# Reading a minibinder's interface with an ester cyclase

A tryptophan on a strand, with other aromatic rings and acidic side chains nearby, marks this site on an ester cyclase from the Terrabacteria group.

Target sequence: MDPTSAARRWADTWSRAWPQRDVEAIAALYADGAVYRSPAFGPPDLGLSGVRRYLNENLPAEENIECWFGQPIVSGDRAAIEWWGSWTEQNQELSFAGVTVLRFDDRGKVVEHRDYDNHVERRQPPYADW

The starting design, a helical minibinder of 86 residues: SIYDKYLEELEDESISLERVYEIIFKGGRTRRAVHMLYELLRAERRGFDDGDPEFRERKKLLLRVAKAAVERRKKREEREERERRR

Predicted structure:
Amino acid sequence: MDPTSAARRWADTWSRAWPQRDVEAIAALYADGAVYRSPAFGPPDLGLSGVRRYLNENLPAEENIECWFGQPIVSGDRAAIEWWGSWTEQNQELSFAGVTVLRFDDRGKVVEHRDYDNHVERRQPPYADW
Amino acid sequence: SIYDKYLEELEDESISLERVYEIIFKGGRTRRAVHMLYELLRAERRGFDDGDPEFRERKKLLLRVAKAAVERRKKREEREERERRR
């Protein structure tokens, strides 16, 4: 699968599966040996078991999830995809906006995932011309 | 259980941020908890600590968020163990 198609699939799947908390749909995007870093400076979550662990930790804590994904920026086997997400967690409204940097294998599965993001303690959708 | 130990440690409002880091990444985390942790680590590097009211109040919130994450992990592990036993 070419990297552009892989990046679009990643964004489309996350946009549907994240609000539904569908861990398996998201995990299916990743290769067996994937290295998942969220945040970029933290220790990695390794392999499909690491990806599932990360998702099982985060998704149940997030209520009323809204999310938006930008058009992928693709170069070689790598992509950068901007995203915004808003949810309620422990009675706090939150928004995160960031970029995920991905690398794909020849089958279009994610082998590297790194998150770079910031947050505010309110719900804030992307700007009108985002 | 290890999760009960983590929960007990998180009740101590004087817990070090280094220990909170270990607990979050080993015992349960959320994106929110990780961001709050790094916010407090940056503030600590700039000289803030438990003696500062705003730092202390923010740290208390982090501990509450971290406890919720550990509790969710604990409950999930208990459910999965029961399912393995039929």

Every structure here is predicted, and every binding outcome is computed from those structures rather than measured. Each variant is made from the running best, initially the starting design, and compared with it. Changed residues always belong to the binder, and the partners they touch belong to the target.

1. The binder's loop residue Arg29 forms a salt bridge with target Asp45, while Arg72, in helix 4, rests against Ala61. Is there any binding benefit from Arg29Asn with Arg72Val? Prediction: None; the pair is a large liability. No reliable bound arrangement emerges. Losing the charge opposite Asp45 may contribute, but the changes cannot be separated.

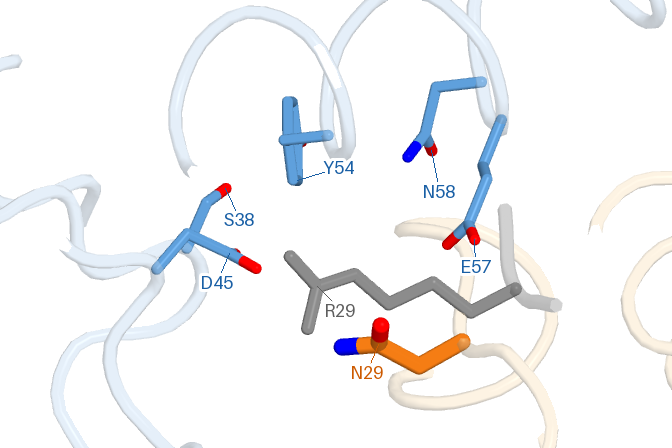
Arg29Asn, with the old side chain gray, the new one orange, and target residues including Asp45 and Glu57 blue. Throughout, dashed lines are the polar contacts of just the one model drawn; only those that persist from model to model count as bonds in the text.

2. In helix 3, His35 hydrogen-bonds to target Asp117 and lies against Phe96, Asn118 and His119; Tyr38 touches Pro39. Would His35Met with Tyr38Phe be worth keeping? Prediction: No, modelled binding declines. Methionine retains only Phe96 and His119, and phenylalanine just grazes Pro39. This partly polar patch may prefer histidine's hydrogen-bonding ring.

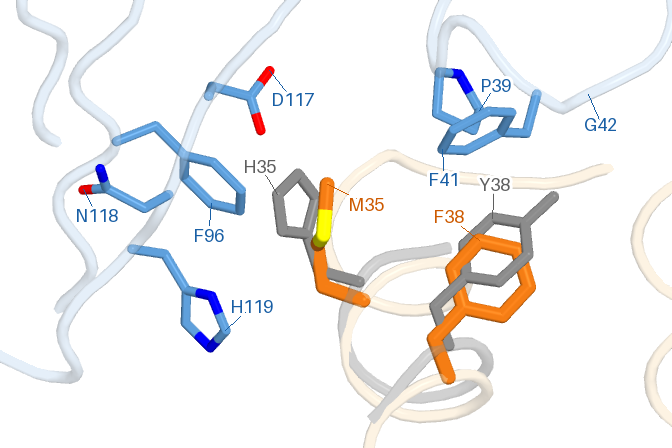
His35Met and Tyr38Phe near target Pro39, Phe96, Asp117 and His119.

3. His35Met again replaces the partner of target Asp117, now alongside Ala69Leu, at a helix 4 position without steady contact. What consequence does this have? Prediction: Binding becomes much weaker. Met35 again loses Asp117, and Leu69 only brushes Glu57. The shared loss casts suspicion on methionine, although the contacts do not clearly explain the steeper fall.

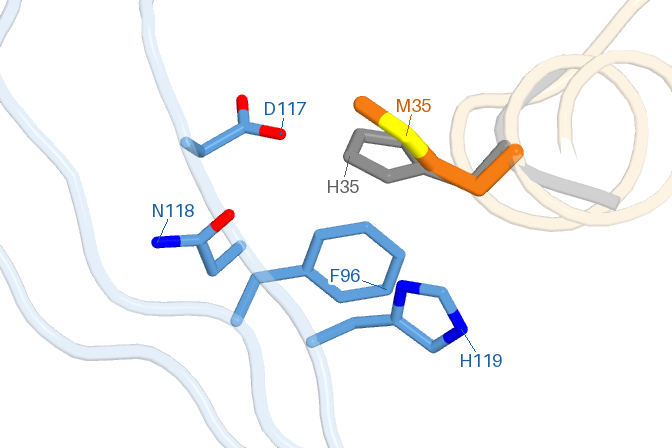
His35Met beside target Phe96, Asp117, Asn118 and His119.

4. Arg29 pairs with target Asp45, and Val34, in helix 3, touches Pro39. Would Arg29Tyr with Val34Ile be a gain or a loss? Prediction: A loss. Isoleucine keeps Pro39, and tyrosine hydrogen-bonds to Asp45. A neutral hydroxyl is probably a poor substitute for positive charge beside this carboxylate.

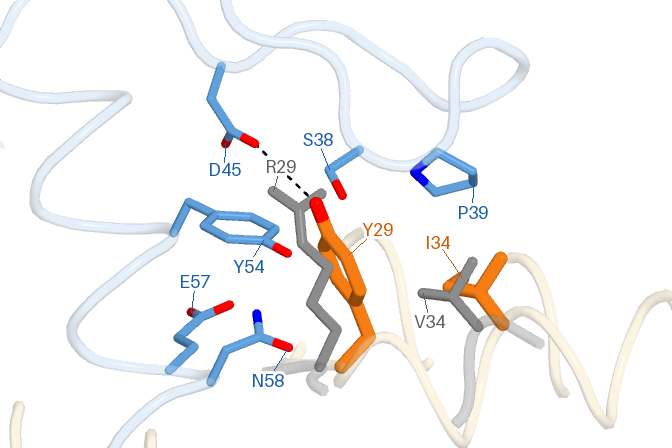
Arg29Tyr and Val34Ile near target Pro39, Asp45 and Tyr54.

5. Loop residue Thr30 hydrogen-bonds to target Glu89, while Arg76, in helix 4, engages Asn56 and Glu57. After Thr30Lys and Arg76His, does the binder attach better? Prediction: No, far less well. The binder cannot be placed with confidence, so there are no new contacts to explain the decline.

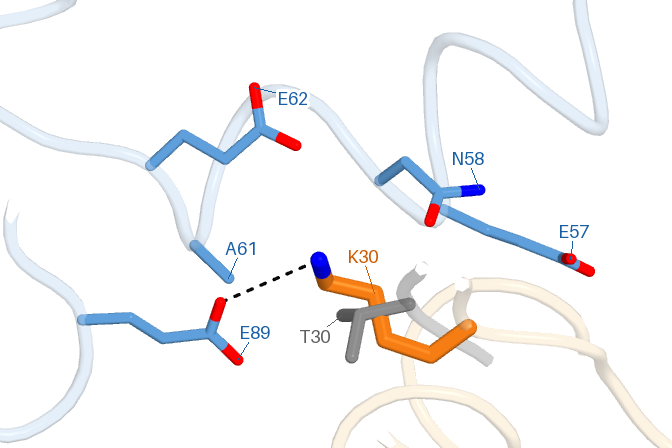
Thr30Lys near target Asn58, Ala61 and Glu89.

6. Neither Met36, in helix 3, nor the terminal Arg86 touches the target steadily. Do Met36Leu and Arg86Gln bring any benefit? Prediction: Yes, a computed benefit, and this variant becomes the running best. Neither new side chain makes steady contact either. Elsewhere, binder Arg29 gains a hydrogen bond to the backbone of target Ser38 while other bonds come and go, so the effect may be indirect.

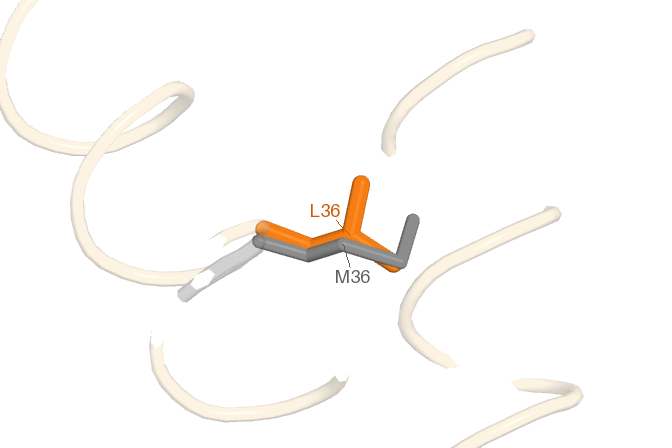
Met36Leu, with no target residue close enough to be drawn.

7. Arg72 now lies against target Pro60 and Ala61, hydrogen-bonding to the proline's backbone, and Arg76 touches Asn56. Would Arg72Ala with Arg76Gly be worth adopting? Prediction: No, expected binding declines. Alanine scarcely reaches Asn56 and Glu57, and glycine has no lasting partner. Both are probably too short to hold this target helix, and glycine may also loosen the binder's own.

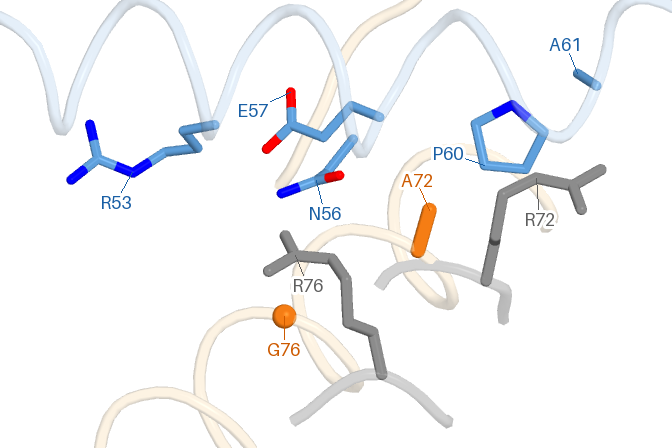
Arg72Ala and Arg76Gly opposite target Asn56, Glu57, Pro60 and Ala61.

8. Arg29 forms a salt bridge with target Asp45, as Arg58, in helix 4, does with Glu121. What do Arg29Met and Arg58Ala do to binding? Prediction: It becomes much weaker. Met29 offers only a backbone hydrogen bond to Glu57, and Ala58 loses touch. Removing charge pairs on separate parts of the site is the likely cause, though each change's share is unknown.

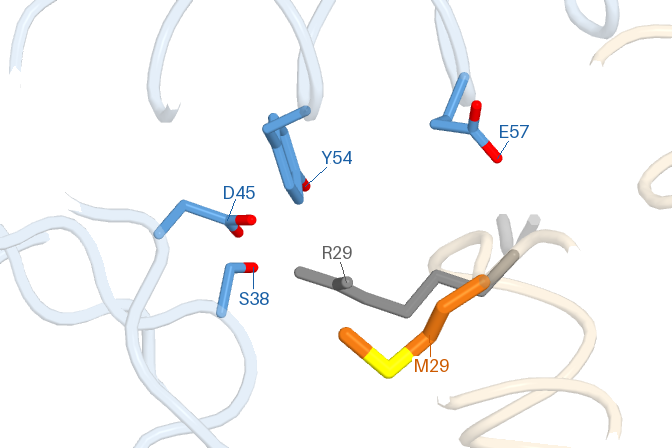
Arg29Met near target Ser38, Asp45, Tyr54 and Glu57.

9. Phe25, in helix 2, covers target Pro39, Gly42 and Pro43, while Arg72 meets Pro60 and Ala61. Is Phe25Ile with Arg72Asn a gain or a loss? Prediction: Neither, so the running best stays. Isoleucine keeps Pro43, and asparagine hydrogen-bonds to the backbone of Asn56. Smaller residues seem tolerable here when they preserve some nonpolar contact and backbone bonding, respectively.

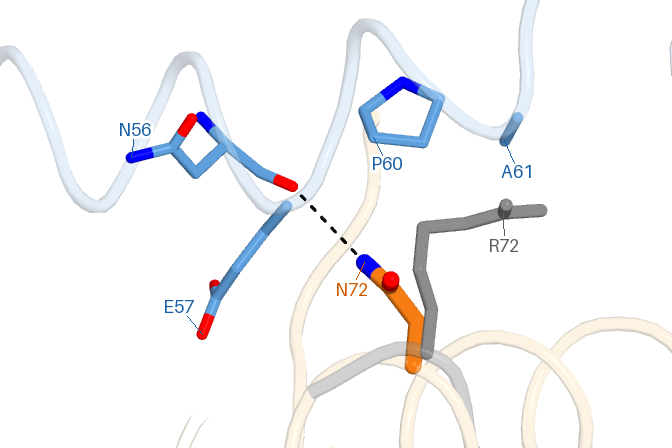
Arg72Asn beside target Asn56, Glu57, Pro60 and Ala61.

10. Tyr21, in helix 2, skims target Gly42 and Pro43. Arg31, in helix 3, reaches among Trp83, Trp87 and Phe96, hydrogen-bonds to Tyr54, and pairs with Asp115 and Asp117. Does the binder attach better after Tyr21His and Arg31Val? Prediction: No, less well. His21 makes no steady contact, and valine keeps only Phe96 and a backbone hydrogen bond to Asn58. This aromatic, acidic pocket probably favors arginine's length and flat, charged tip.

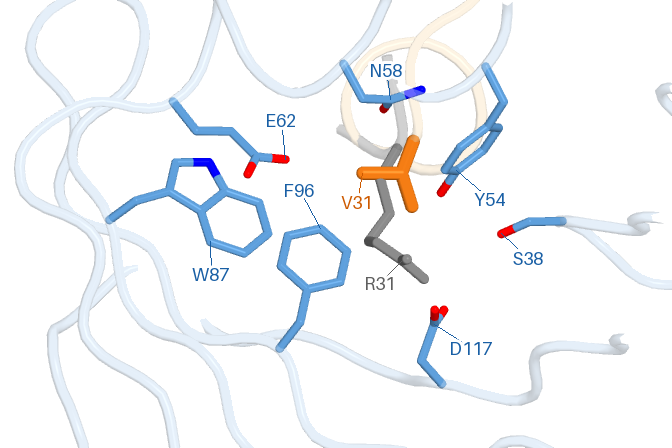
Arg31Val among target Tyr54, Trp87, Phe96 and Asp117.

11. Phe25 rests on the target loop carrying Pro39 and Pro43, and binder loop residue Gly28 grazes Glu57. Is there any benefit from Phe25Lys with Gly28His? Prediction: None; they are a major liability. Lysine loses the prolines, while histidine still only brushes Glu57. Given the tolerated isoleucine, position 25 appears to prefer a nonpolar side chain, though replacing a flexible glycine could also hurt.

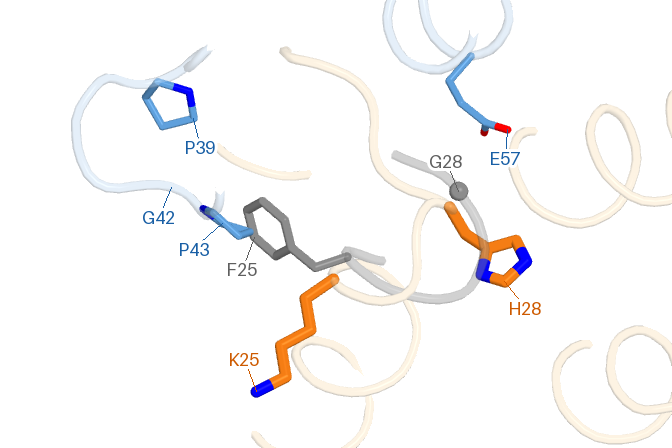
Phe25Lys and Gly28His near target Pro39, Gly42, Pro43 and Glu57.

12. Thr30 hydrogen-bonds to target Glu89, and Arg73, in helix 4, pairs with Glu57. Would Thr30Ile with Arg73Ser be worth keeping? Prediction: Not especially; modelled binding barely changes, and neither is carried forward. Isoleucine settles against Asn58 and Ala61, while serine has no steady partner. Either the lost polar contacts matter little or the new contacts offset them.

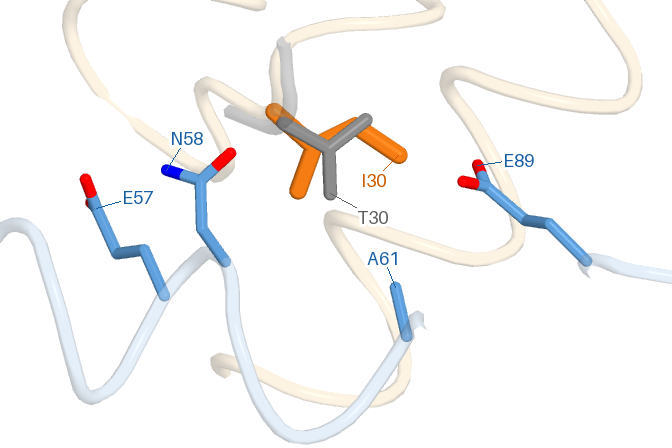
Thr30Ile beside target Glu57, Asn58, Ala61 and Glu89.

13. Arg32, in helix 3, touches target Glu89 and Leu94, hydrogen-bonds to Gln92 and His119, and pairs with Glu121. Val65, in helix 4, meets Gln90. What follows from Arg32Tyr with Val65Asp? Prediction: Binding becomes stronger, giving a new running best. Tyrosine spreads across Glu89, Gln92, Leu94 and Phe96 and hydrogen-bonds to Glu121. Aspartate keeps Gln90 but sits near the similarly charged Glu89. The ring's fit is the likelier benefit, although it is not tested alone.

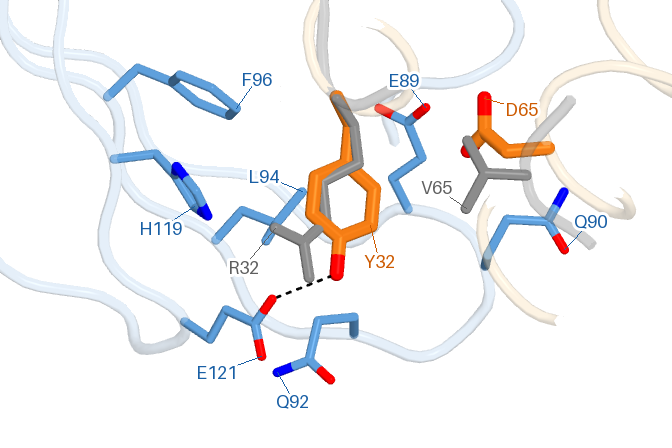
Arg32Tyr and Val65Asp near target Glu89, Gln90, Leu94, Phe96 and Glu121.

14. Tyr32 hydrogen-bonds to target Glu121, and Arg64, in helix 4, to Gln90. Would Tyr32Phe with Arg64Lys be a gain or a loss? Prediction: A large loss. The binder shifts, phenylalanine lies against Leu94 and His119 without bonding to Glu121, and lysine hardly reaches Gln90. These conservative changes may remove hydrogen bonds that hold the binder in register.

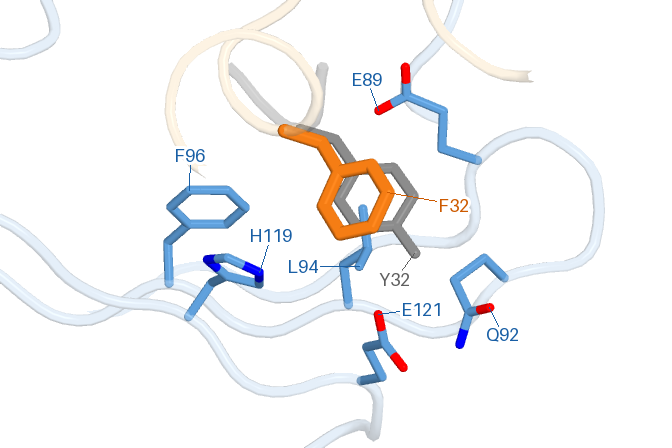
Tyr32Phe beside target Leu94, Phe96, His119 and Glu121.

15. Arg29 pairs with target Asp45, and Arg31 with Asp115 and Asp117. After Arg29Met and Arg31Glu, does the binder attach better? Prediction: No, far less well. No dependable placement is found. Glutamate would plausibly be repelled by the pocket's aspartates, while methionine cannot replace the salt bridge to Asp45.

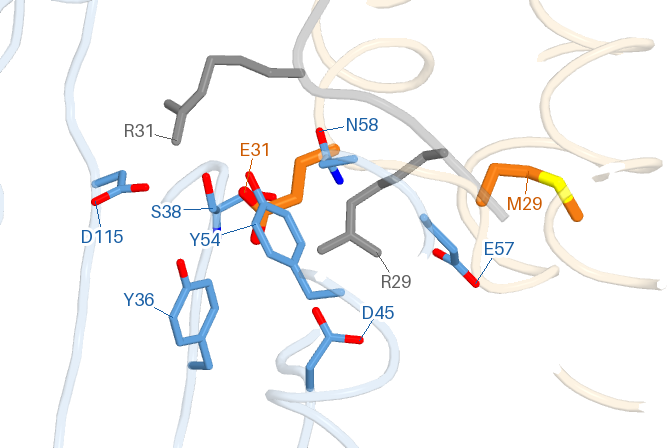
Arg31Glu and Arg29Met laid onto the earlier design's pose, near target Asp45, Tyr54 and Asp115.

16. Asp65 touches target Gln90 close to Glu89, while Arg73 pairs with Glu57 but also lies against the positive Arg53. Is there any benefit from Asp65Val with Arg73Lys? Prediction: Yes, an expected benefit, and this becomes the running best. The restored valine keeps Gln90, and lysine keeps the Glu57 salt bridge without crowding Arg53. Relief of repulsion at either position may explain it, although binder Arg29 now approaches target Arg53 as it pairs with Glu57.

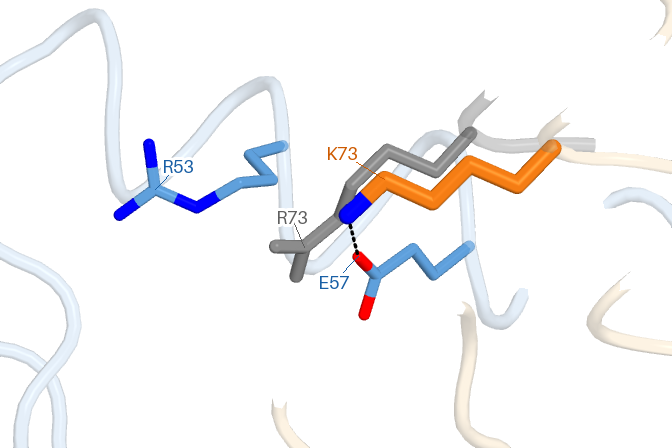
Arg73Lys beside target Arg53 and Glu57.

17. Thr30 touches target Ala61 and hydrogen-bonds to Glu89, while Tyr32 covers the Leu94 patch and bonds to Glu121. Would Thr30Tyr with Tyr32Ala be worth adopting? Prediction: No, computed binding declines sharply. Tyr30 meets Glu57 instead, and alanine only skims Glu89, Leu94 and Phe96. A ring at position 30 apparently cannot replace the one lost at 32.

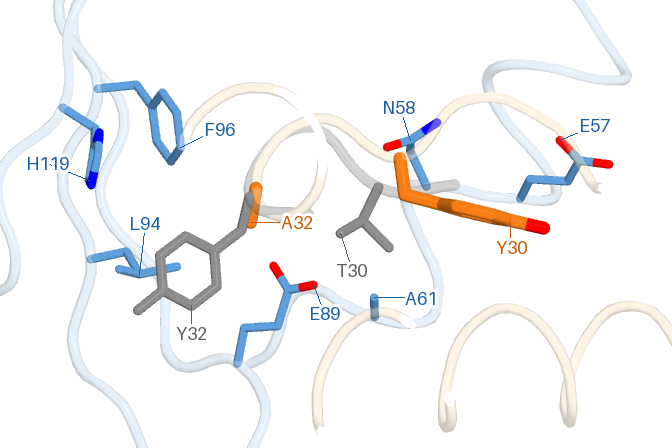
Tyr32Ala and Thr30Tyr near target Glu57, Glu89, Leu94 and Phe96.

The best design overall is variant 16, which carries Arg32Tyr, Met36Leu, Arg73Lys and Arg86Gln. It is predicted to bind far better than the start, with a confidently modelled interface.

Final sequence: SIYDKYLEELEDESISLERVYEIIFKGGRTRYAVHLLYELLRAERRGFDDGDPEFRERKKLLLRVAKAAVERKKKREEREERERRQ

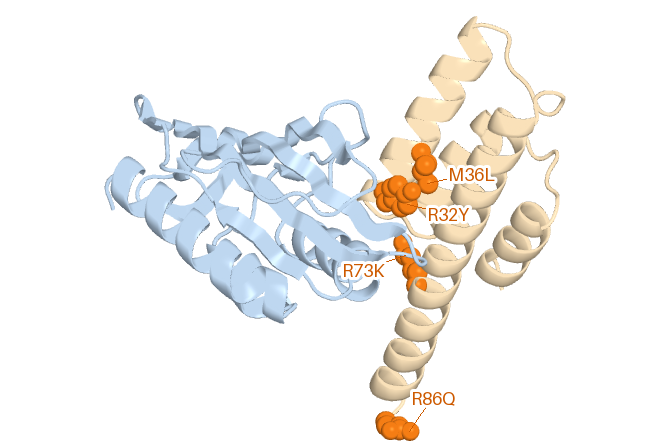
The whole final complex, with the target pale blue, the binder pale orange, and side chains that differ from the start as orange spheres.

The predictions favor a binder that meets this target's acids with positive charge and its nonpolar patches with close packing, though paired changes make single-position lessons inferences. Binder Arg31 fills the aromatic pocket beside target Asp115 and Asp117, Arg29 pairs with Asp45, and His35 hydrogen-bonds to Asp117. Tyr32 supplies a ring for Leu94 and Phe96 and a hydroxyl for Glu121, which binder Arg58 also engages.

Around this core, the models favor a nonpolar residue at binder position 25, a compact one such as threonine at 30, and Arg64 and Val65 against target Gln90. Binder Lys73 suits target Glu57, and positions 72 and 76 want enough reach to meet the same target helix. The predictions argue against neutralizing position 29, shortening or reversing the charge of 31, stripping hydrogen-bonding groups from 32 or 35, and putting lysine against the target's proline-bearing loop.